# Fitting a minibinder to the loops of a TatD nuclease

This site on a TatD family deoxyribonuclease from Fonsibacter poses a mixed chemical problem. It is built mostly from loops, where aromatic rings, charges of both signs and exposed backbone lie side by side, and a binder has to compensate for the water it strips from each polar group.

Target sequence: MIIDSHCHLDYEPLINNINDVLLNAKKNNITNLLTIGTSLESSKKVLEIVEKYENIYGAIGIHPNSTTSHLKDLDKLIDIKKKSKKIIGFGETGLDYFYKRSEKKDQIFSFEKHIEFAISEKVPVIIHTRDADEDTISIIKNYYKKTKFLIHCFTGSLDFAKNLLDLECLISFSGIITFKKSTDLRNVVKYVPMEKMLIETDSPYLSPDPLRGKSNEPANVKIVAENIAMIKKITLEEVANITTKNFKNFFFNE

Starting binder, 64 residues: MKFRFKAPSELDADKYAQSVFEDVDYELYQDEDGNWVVEVDEEDLTEEEKERARAFFEELKRRR

Structure prediction before any mutation:
């Protein structure tokens, strides 16, 4: 039993092949998926998907790269959340200072609004962060213990990971951990306790080695789990069981 | 010299660049026709990265 904690099922090519995508996931023991909205329109599609498929959960949000042109859509996210108990988080939200086309002030405003929605609706926040370590830590600290935070697709430094763990965040890893040059990131995987770890594909993106250059899908989260098993020197079954337990505890208080 | 490929949206361009390149600075911009372009110095790429990017771009065209 493995859970892909972050995918974009509403995106091409996944949406047009969704039955085959879900069949491949099932064949590889990927029993549950969390699909993540990135805009109001994407979040509406996420709602449709979670209502159609029993084993799929959703999160809704405005991606930090889209904030400058979509701030007016923030308040509409609450309406979507209220339509389904299978919407279990707010995200994808956060800060991306590598991508300089969305203003920092708009990203910060949107990020804090998502956190406020998450507090009000009693669900976790799913965070994208790139080149924004200091502001990410500062904002999470302002809301410490008021909601739960997951850093999706971690690519940061060991020091950043340590600071996030001190704030009781969960950290997820994607196919990037399999990339040839990701040696430093694999050292972060070694450091992060298994109890604080999730796994994901970020499909259709970020296919793990040896599938680089091809479209990704949730079934490939098994390769991420296998790589973590090798890095941590534990079995694939142990990775699957611990990360699934972490997901259920984090999103469902189980 | 510059290596370039196009994607149908801004987010796809950024995400696909991350999918095919490793620790490489790249630029994103919109061309005159409205296409999103990923641009990177070829000197920063290995031959394997160039081949991977070309193969991915061909697959992306086939989806249309």
């Amino acid at each position: 039993m493995i859970i892909d904690s972050h995918c974009h099922l509403d995106y091409e090519p996944l949406i047009n092949n969704i039955n085959d995508v879900l069949l491949n996931a099932k064949k590889n023991n990927i029993t549950n998926l969390l699909t993540i909205g990135t805009s109001l329109e994407s979040s509406k599609k996420v709602l449709e998907i979670v209502e159609k498929y029993e084993n799929i959960y959703g999160a809704i949000g405005i991606h930090p790269n889209s904030t400058t042109s979509h701030l007016k859509d923030l308040d509409k996210l609450i309406d979507i959340k209220k339509k389904s108990k299978k919407i279990i988080g707010f995200g994808e939200t956060g800060l991306d200072y590598f991508y300089k086309r969305s203003e920092k002030k708009d990203q910060i405003f949107s990020f804090e609004k998502h956190i406020e929605f998450a507090i009000s609706e009693k669900v976790p926040v799913i965070i994208h962060t790139r080149d924004a370590d200091e502001d990410t830590i500062s904002i999470i600290k302002n809301y410490y213990k008021k909601t739960k935070f997951l850093i999706h697709c971690f690519t940061g430094s060991l020091d950043f990971a340590k600071n996030l763990l001190d704030l009781e965040c969960l950290i997820s890893f994607s196919g990037i951990i399999t990339f040839k040059k990701s040696t430093d990131l694999r050292n972060v995987v070694k450091y992060v306790p298994m109890e604080k770890m999730l796994i994901e594909t970020d499909s259709p993106y970020l296919s793990p080695d040896p599938l680089r250059g091809k479209s990704n899908e949730p079934a490939n989260v098994k390769i991420v789990a296998e790589n973590i098993a090798m890095i941590k020197k534990i079995t694939l079954e142990e990775v699957a069981n611990i990360t699934t337990k972490n997901f259920k505890n984090f999103f469902f208080n189980e | 010299m510059k290596f370039r490929f196009k994607a149908p949206s801004e987010l796809d361009a950024d995400k696909y660049a991350q999918s095919v390149f490793e620790d490489v600075d790249y630029e994103l911009y919109q061309d005159e026709d409205g296409n999103w372009v990923v641009e990177v110095d070829e000197e920063d790429l290995t031959e394997e990265e160039k081949e991977r990017a070309r193969a991915f771009f061909e697959e992306l065209k086939r989806r249309r």

All structures and outcomes here are computed, and none has been measured experimentally.

## Round 1: V20E and E59L

The modeled complex suggests that V20E with E59L leaves binding about unchanged. On the binder's first helix, E20 gains a hydrogen bond to the backbone of target G213. On its second helix, position 59 gives up only marginal contacts. The starting design remains the running best.

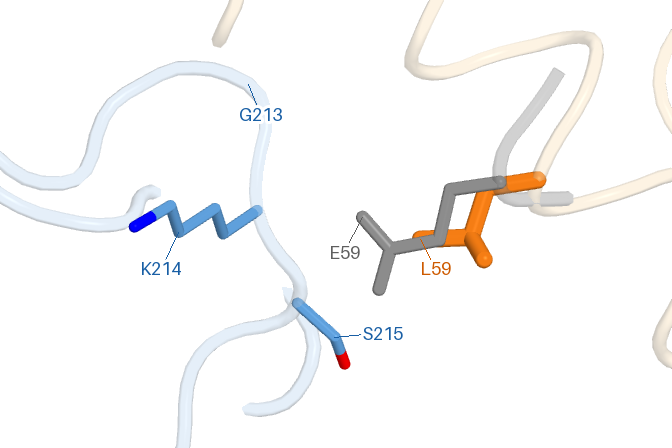
E59L beside target G213, K214 and S215, with the old side chain gray, the new one orange and target residues blue. Throughout, dashed lines are the polar contacts of just the one model drawn; the text follows the consensus of the predictions, so the two can differ.

## Round 2: L11F

If L11F is tested, it should come out ahead of the running best. The leucine, on the first helix, rests against target Y11 alone, whereas phenylalanine also reaches target H8, T38, H63 and Y205. The ring probably fills a pocket that leucine leaves partly empty. L11F is carried forward.

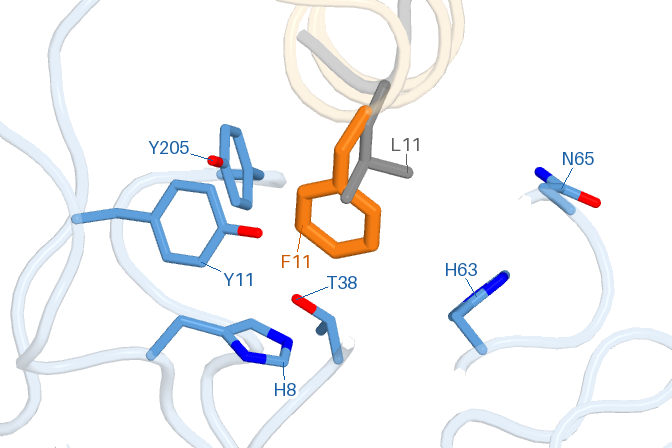
L11F among target H8, Y11, T38, H63 and Y205.

## Round 3: E10A

With E10A, the predicted interaction is severely undermined. This first-helix glutamate hydrogen-bonds to target Y99 and forms a salt bridge with target R101. Alanine can do neither, and the binder adopts a different pose in which A10 grazes target I176 and L206. E10, apparently an anchor, stays.

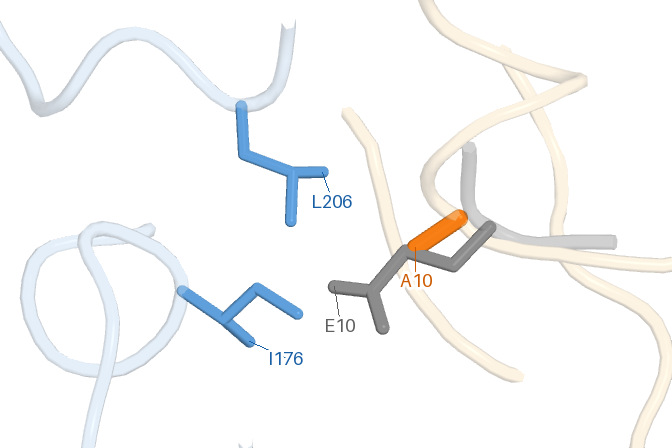
E10A near target I176 and L206, with the old binder laid onto the new pose.

## Round 4: F11R

Set against the running best, the F11R variant shows far inferior predicted binding. Arginine finds hydrogen bonds to target H8 and H63 and a salt bridge to target E92, but these seem poor compensation for the ring's broad packing. Binder Y26 also loses its hold on target F98 and R130.

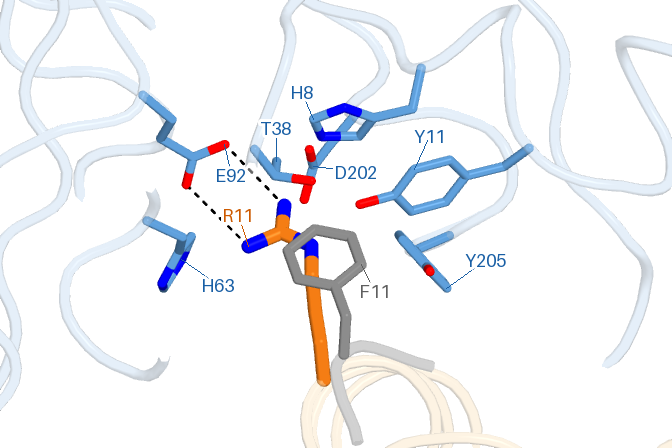
F11R with target H8, Y11, H63, E92 and Y205.

## Round 5: R52Y and A55R

Here R52Y and A55R, both on the second helix, together enhance predicted binding. Tyrosine still lies against target R212 but removes a positive charge from beside it. Where alanine made no steady contact, R55 hydrogen-bonds to that residue's backbone and leans on target G213. Binder F56 and E59 also gain hydrogen bonds. Either edit could be responsible, and both are kept.

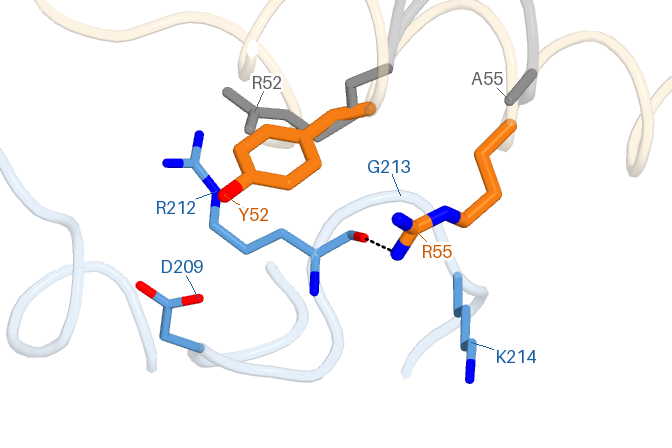
R52Y and A55R beside target D209, R212, G213 and K214.

## Round 6: A7E and F56L

The model suggests that A7E with F56L greatly loosens binding. Position 7, on the binder's first strand, has no steady target contact either way, and L56 preserves the phenylalanine's packing and backbone hydrogen bond with target G213. These contacts do not explain the drop, though elsewhere binder Y16 and R63 lose interactions with target Y205 and S215, respectively.

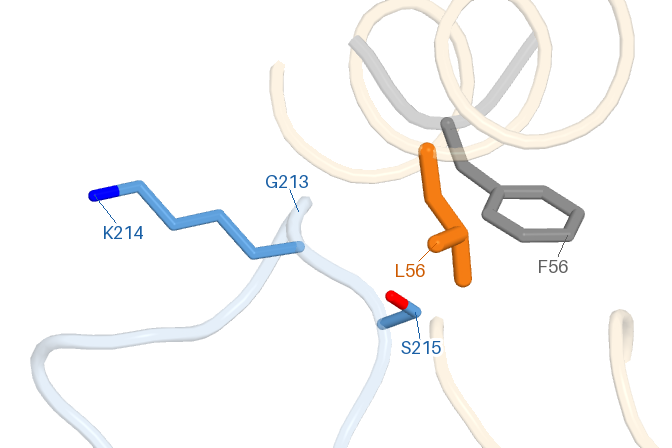
F56L beside target G213, K214 and S215.

## Round 7: Y52T

Y52T should come out behind the running best. Threonine still touches target R212, but binder R55, F56 and E59 each lose an interaction with target G213 or S215. The larger ring may help seat the second helix along this loop, and Y52 stays.

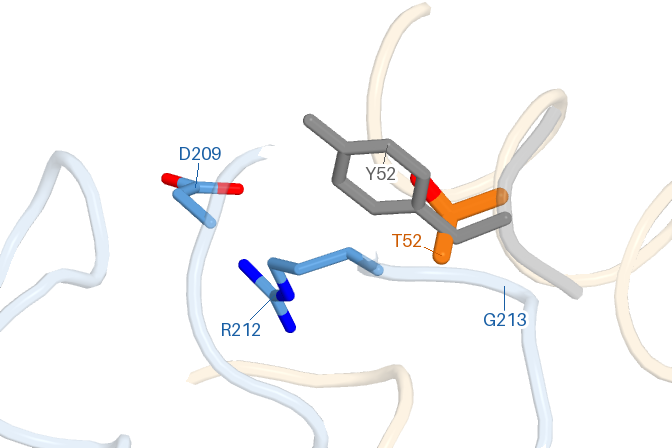
Y52T beside target D209, R212 and G213.

## Round 8: Y26W and F57L

With Y26W and F57L, the computed interaction is reinforced. In a binder loop, tryptophan keeps the contact with target F98 but gives up tyrosine's hydrogen bond to target R130. Binder position 57 has no steady target contact before or after. Elsewhere, binder F11, D12 and R55 gain contacts while L28, F56 and E59 lose some, so the cause is unclear. Both edits are carried forward.

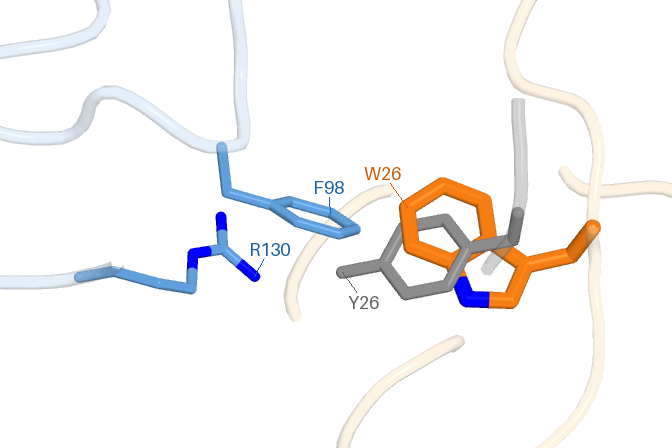
Y26W with target F98 and R130.

## Round 9: Q18M

The Q18M variant is practically indistinguishable from the running best in predicted binding. From the first helix, both side chains merely brush target R130, F179 and L206, and methionine also grazes target I176. So light a contact probably matters little, and Q18 stays.

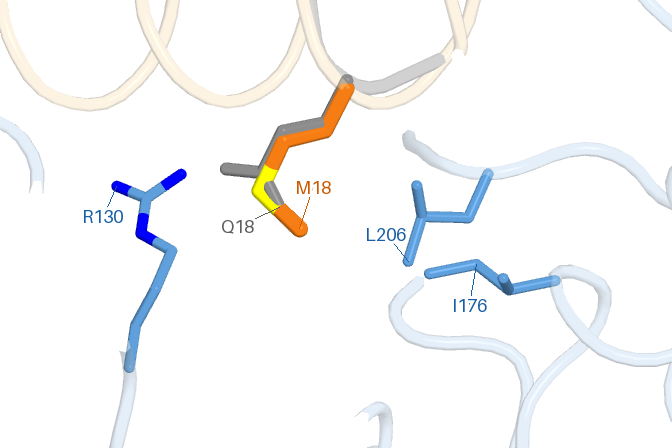
Q18M near target R130, I176 and L206.

## Round 10: D12S and F56W

Here D12S and F56W together diminish predicted binding. Serine, on the first helix, keeps aspartate's hydrogen bond to target Y205 but loses its packing against target Y11. Tryptophan stays on target G213 and adds a backbone hydrogen bond. The lost packing is a plausible cost, but the two edits cannot be separated.

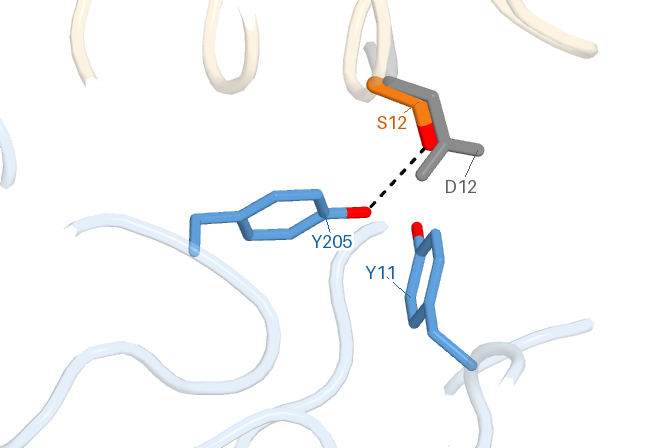
D12S with target Y11 and Y205.

## Round 11: W26I and F56Y

The modeled complex suggests that W26I with F56Y loosens binding sharply. Isoleucine loses the tryptophan's contact with target F98, while Y56 trades packing on target G213 for a backbone hydrogen bond. Binder E59 also lets go of target S215. Any of these losses could contribute.

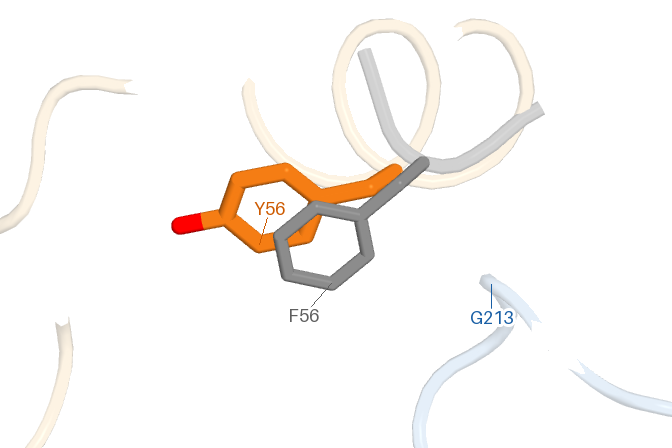
F56Y beside target G213.

## Round 12: Y52E

If tested, Y52E should fall far behind the running best. Glutamate forms a salt bridge with target R212, but it also sits close to target D209, and binder R55 loses its hydrogen bond to the backbone of target P210. Repulsion and the missing ring likely outweigh the new ion pair.

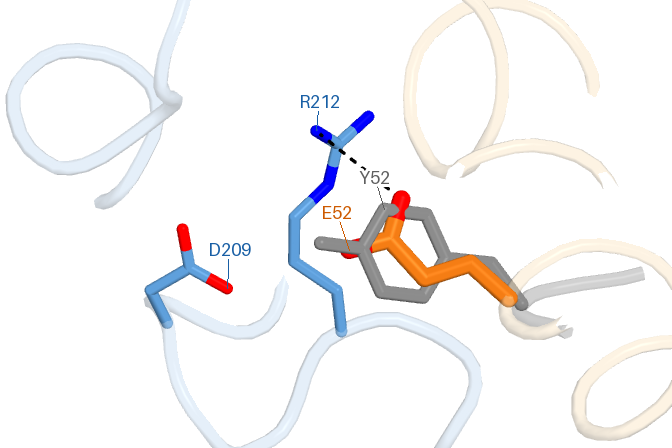
Y52E with target D209 and R212.

## Round 13: Y16L

Y16L badly undermines the modeled interaction. The first-helix tyrosine lies against target Y205, which leucine hardly reaches. Binder F11 also slips from target H8 and T38, and binder D12 from target Y11, suggesting that Y16 helps hold its neighbors in place.

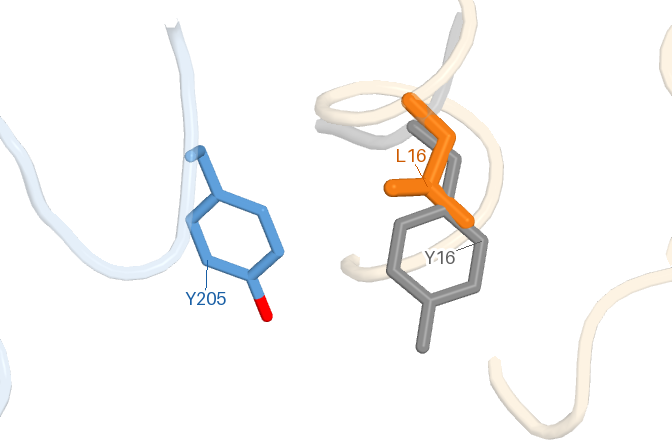
Y16L beside target Y205.

## Round 14: D12L

Compared with the running best, D12L gives far inferior predicted binding. Leucine preserves the packing against target Y11 and Y205 but cannot hydrogen-bond to the latter. That bond probably matters, although binder E59 and R63 also lose theirs to target S215.

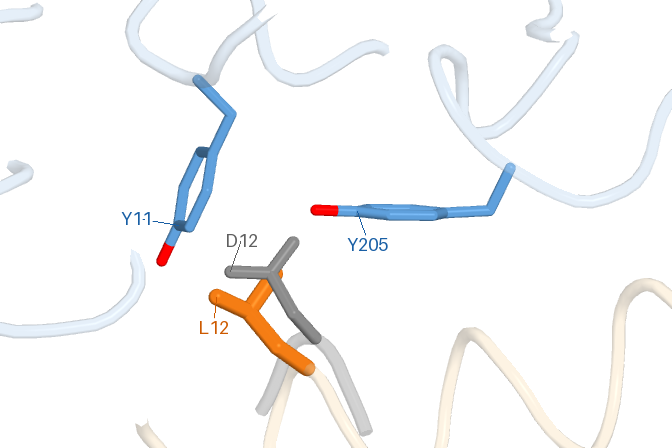
D12L with target Y11 and Y205.

## Round 15: F11E and R63F

Here F11E and R63F greatly diminish predicted binding. Of the ring's partners, glutamate retains only target Y11, now with a hydrogen bond, and it brings a like charge near target E92. By the binder's C-terminus, F63 still rests on target P13 but loses the hydrogen bond to target S215. The vacated pocket echoes F11R, though neither edit is isolated.

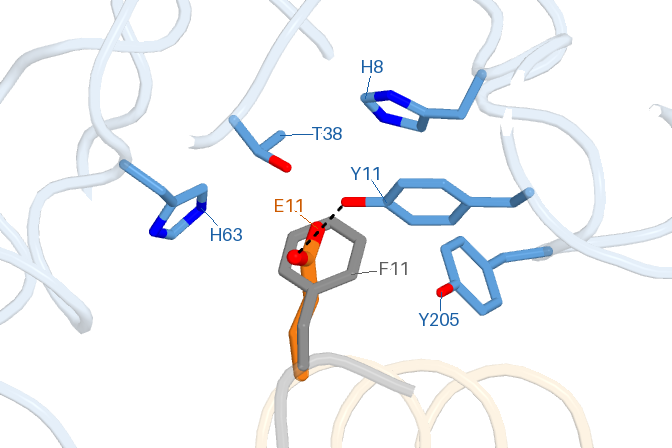
F11E among target H8, Y11, T38, H63 and Y205.

## What this target wants

The best design is that of round 8. It carries L11F, Y26W, R52Y, A55R and F57L, and is predicted to bind far better than the start, with a confidently modeled interface.

Final sequence: MKFRFKAPSEFDADKYAQSVFEDVDWELYQDEDGNWVVEVDEEDLTEEEKEYARRFLEELKRRR

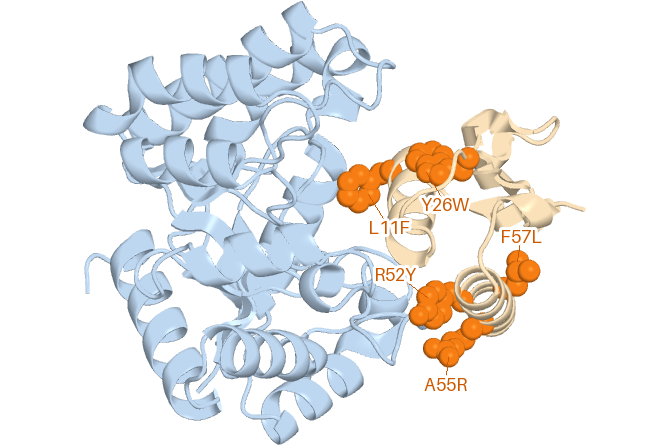
The final complex, with the target pale blue, the binder pale orange and side chains that differ from the start as orange spheres.

On the binder's first helix, the predictions favor glutamate at 10 for target Y99 and R101, phenylalanine at 11 for the pocket lined by histidines and tyrosines, and aspartate at 12 and tyrosine at 16 for target Y205. Binder D14, K15 and E22 form salt bridges to target R130, D202 and R212, respectively, but their importance is untested.

On the second helix, they favor tyrosine at 52 against target R212. Arginine at 55 for that target loop's backbone, phenylalanine at 56 on target G213 and an aromatic ring at binder loop position 26 on target F98 also look preferable, though only paired edits support them.

The predictions argue against charge at binder positions 11 and 52, smaller side chains at 10, 16 and 52, and leucine at 12. At this site, a new salt bridge appears to be a poor trade for a well-packed ring.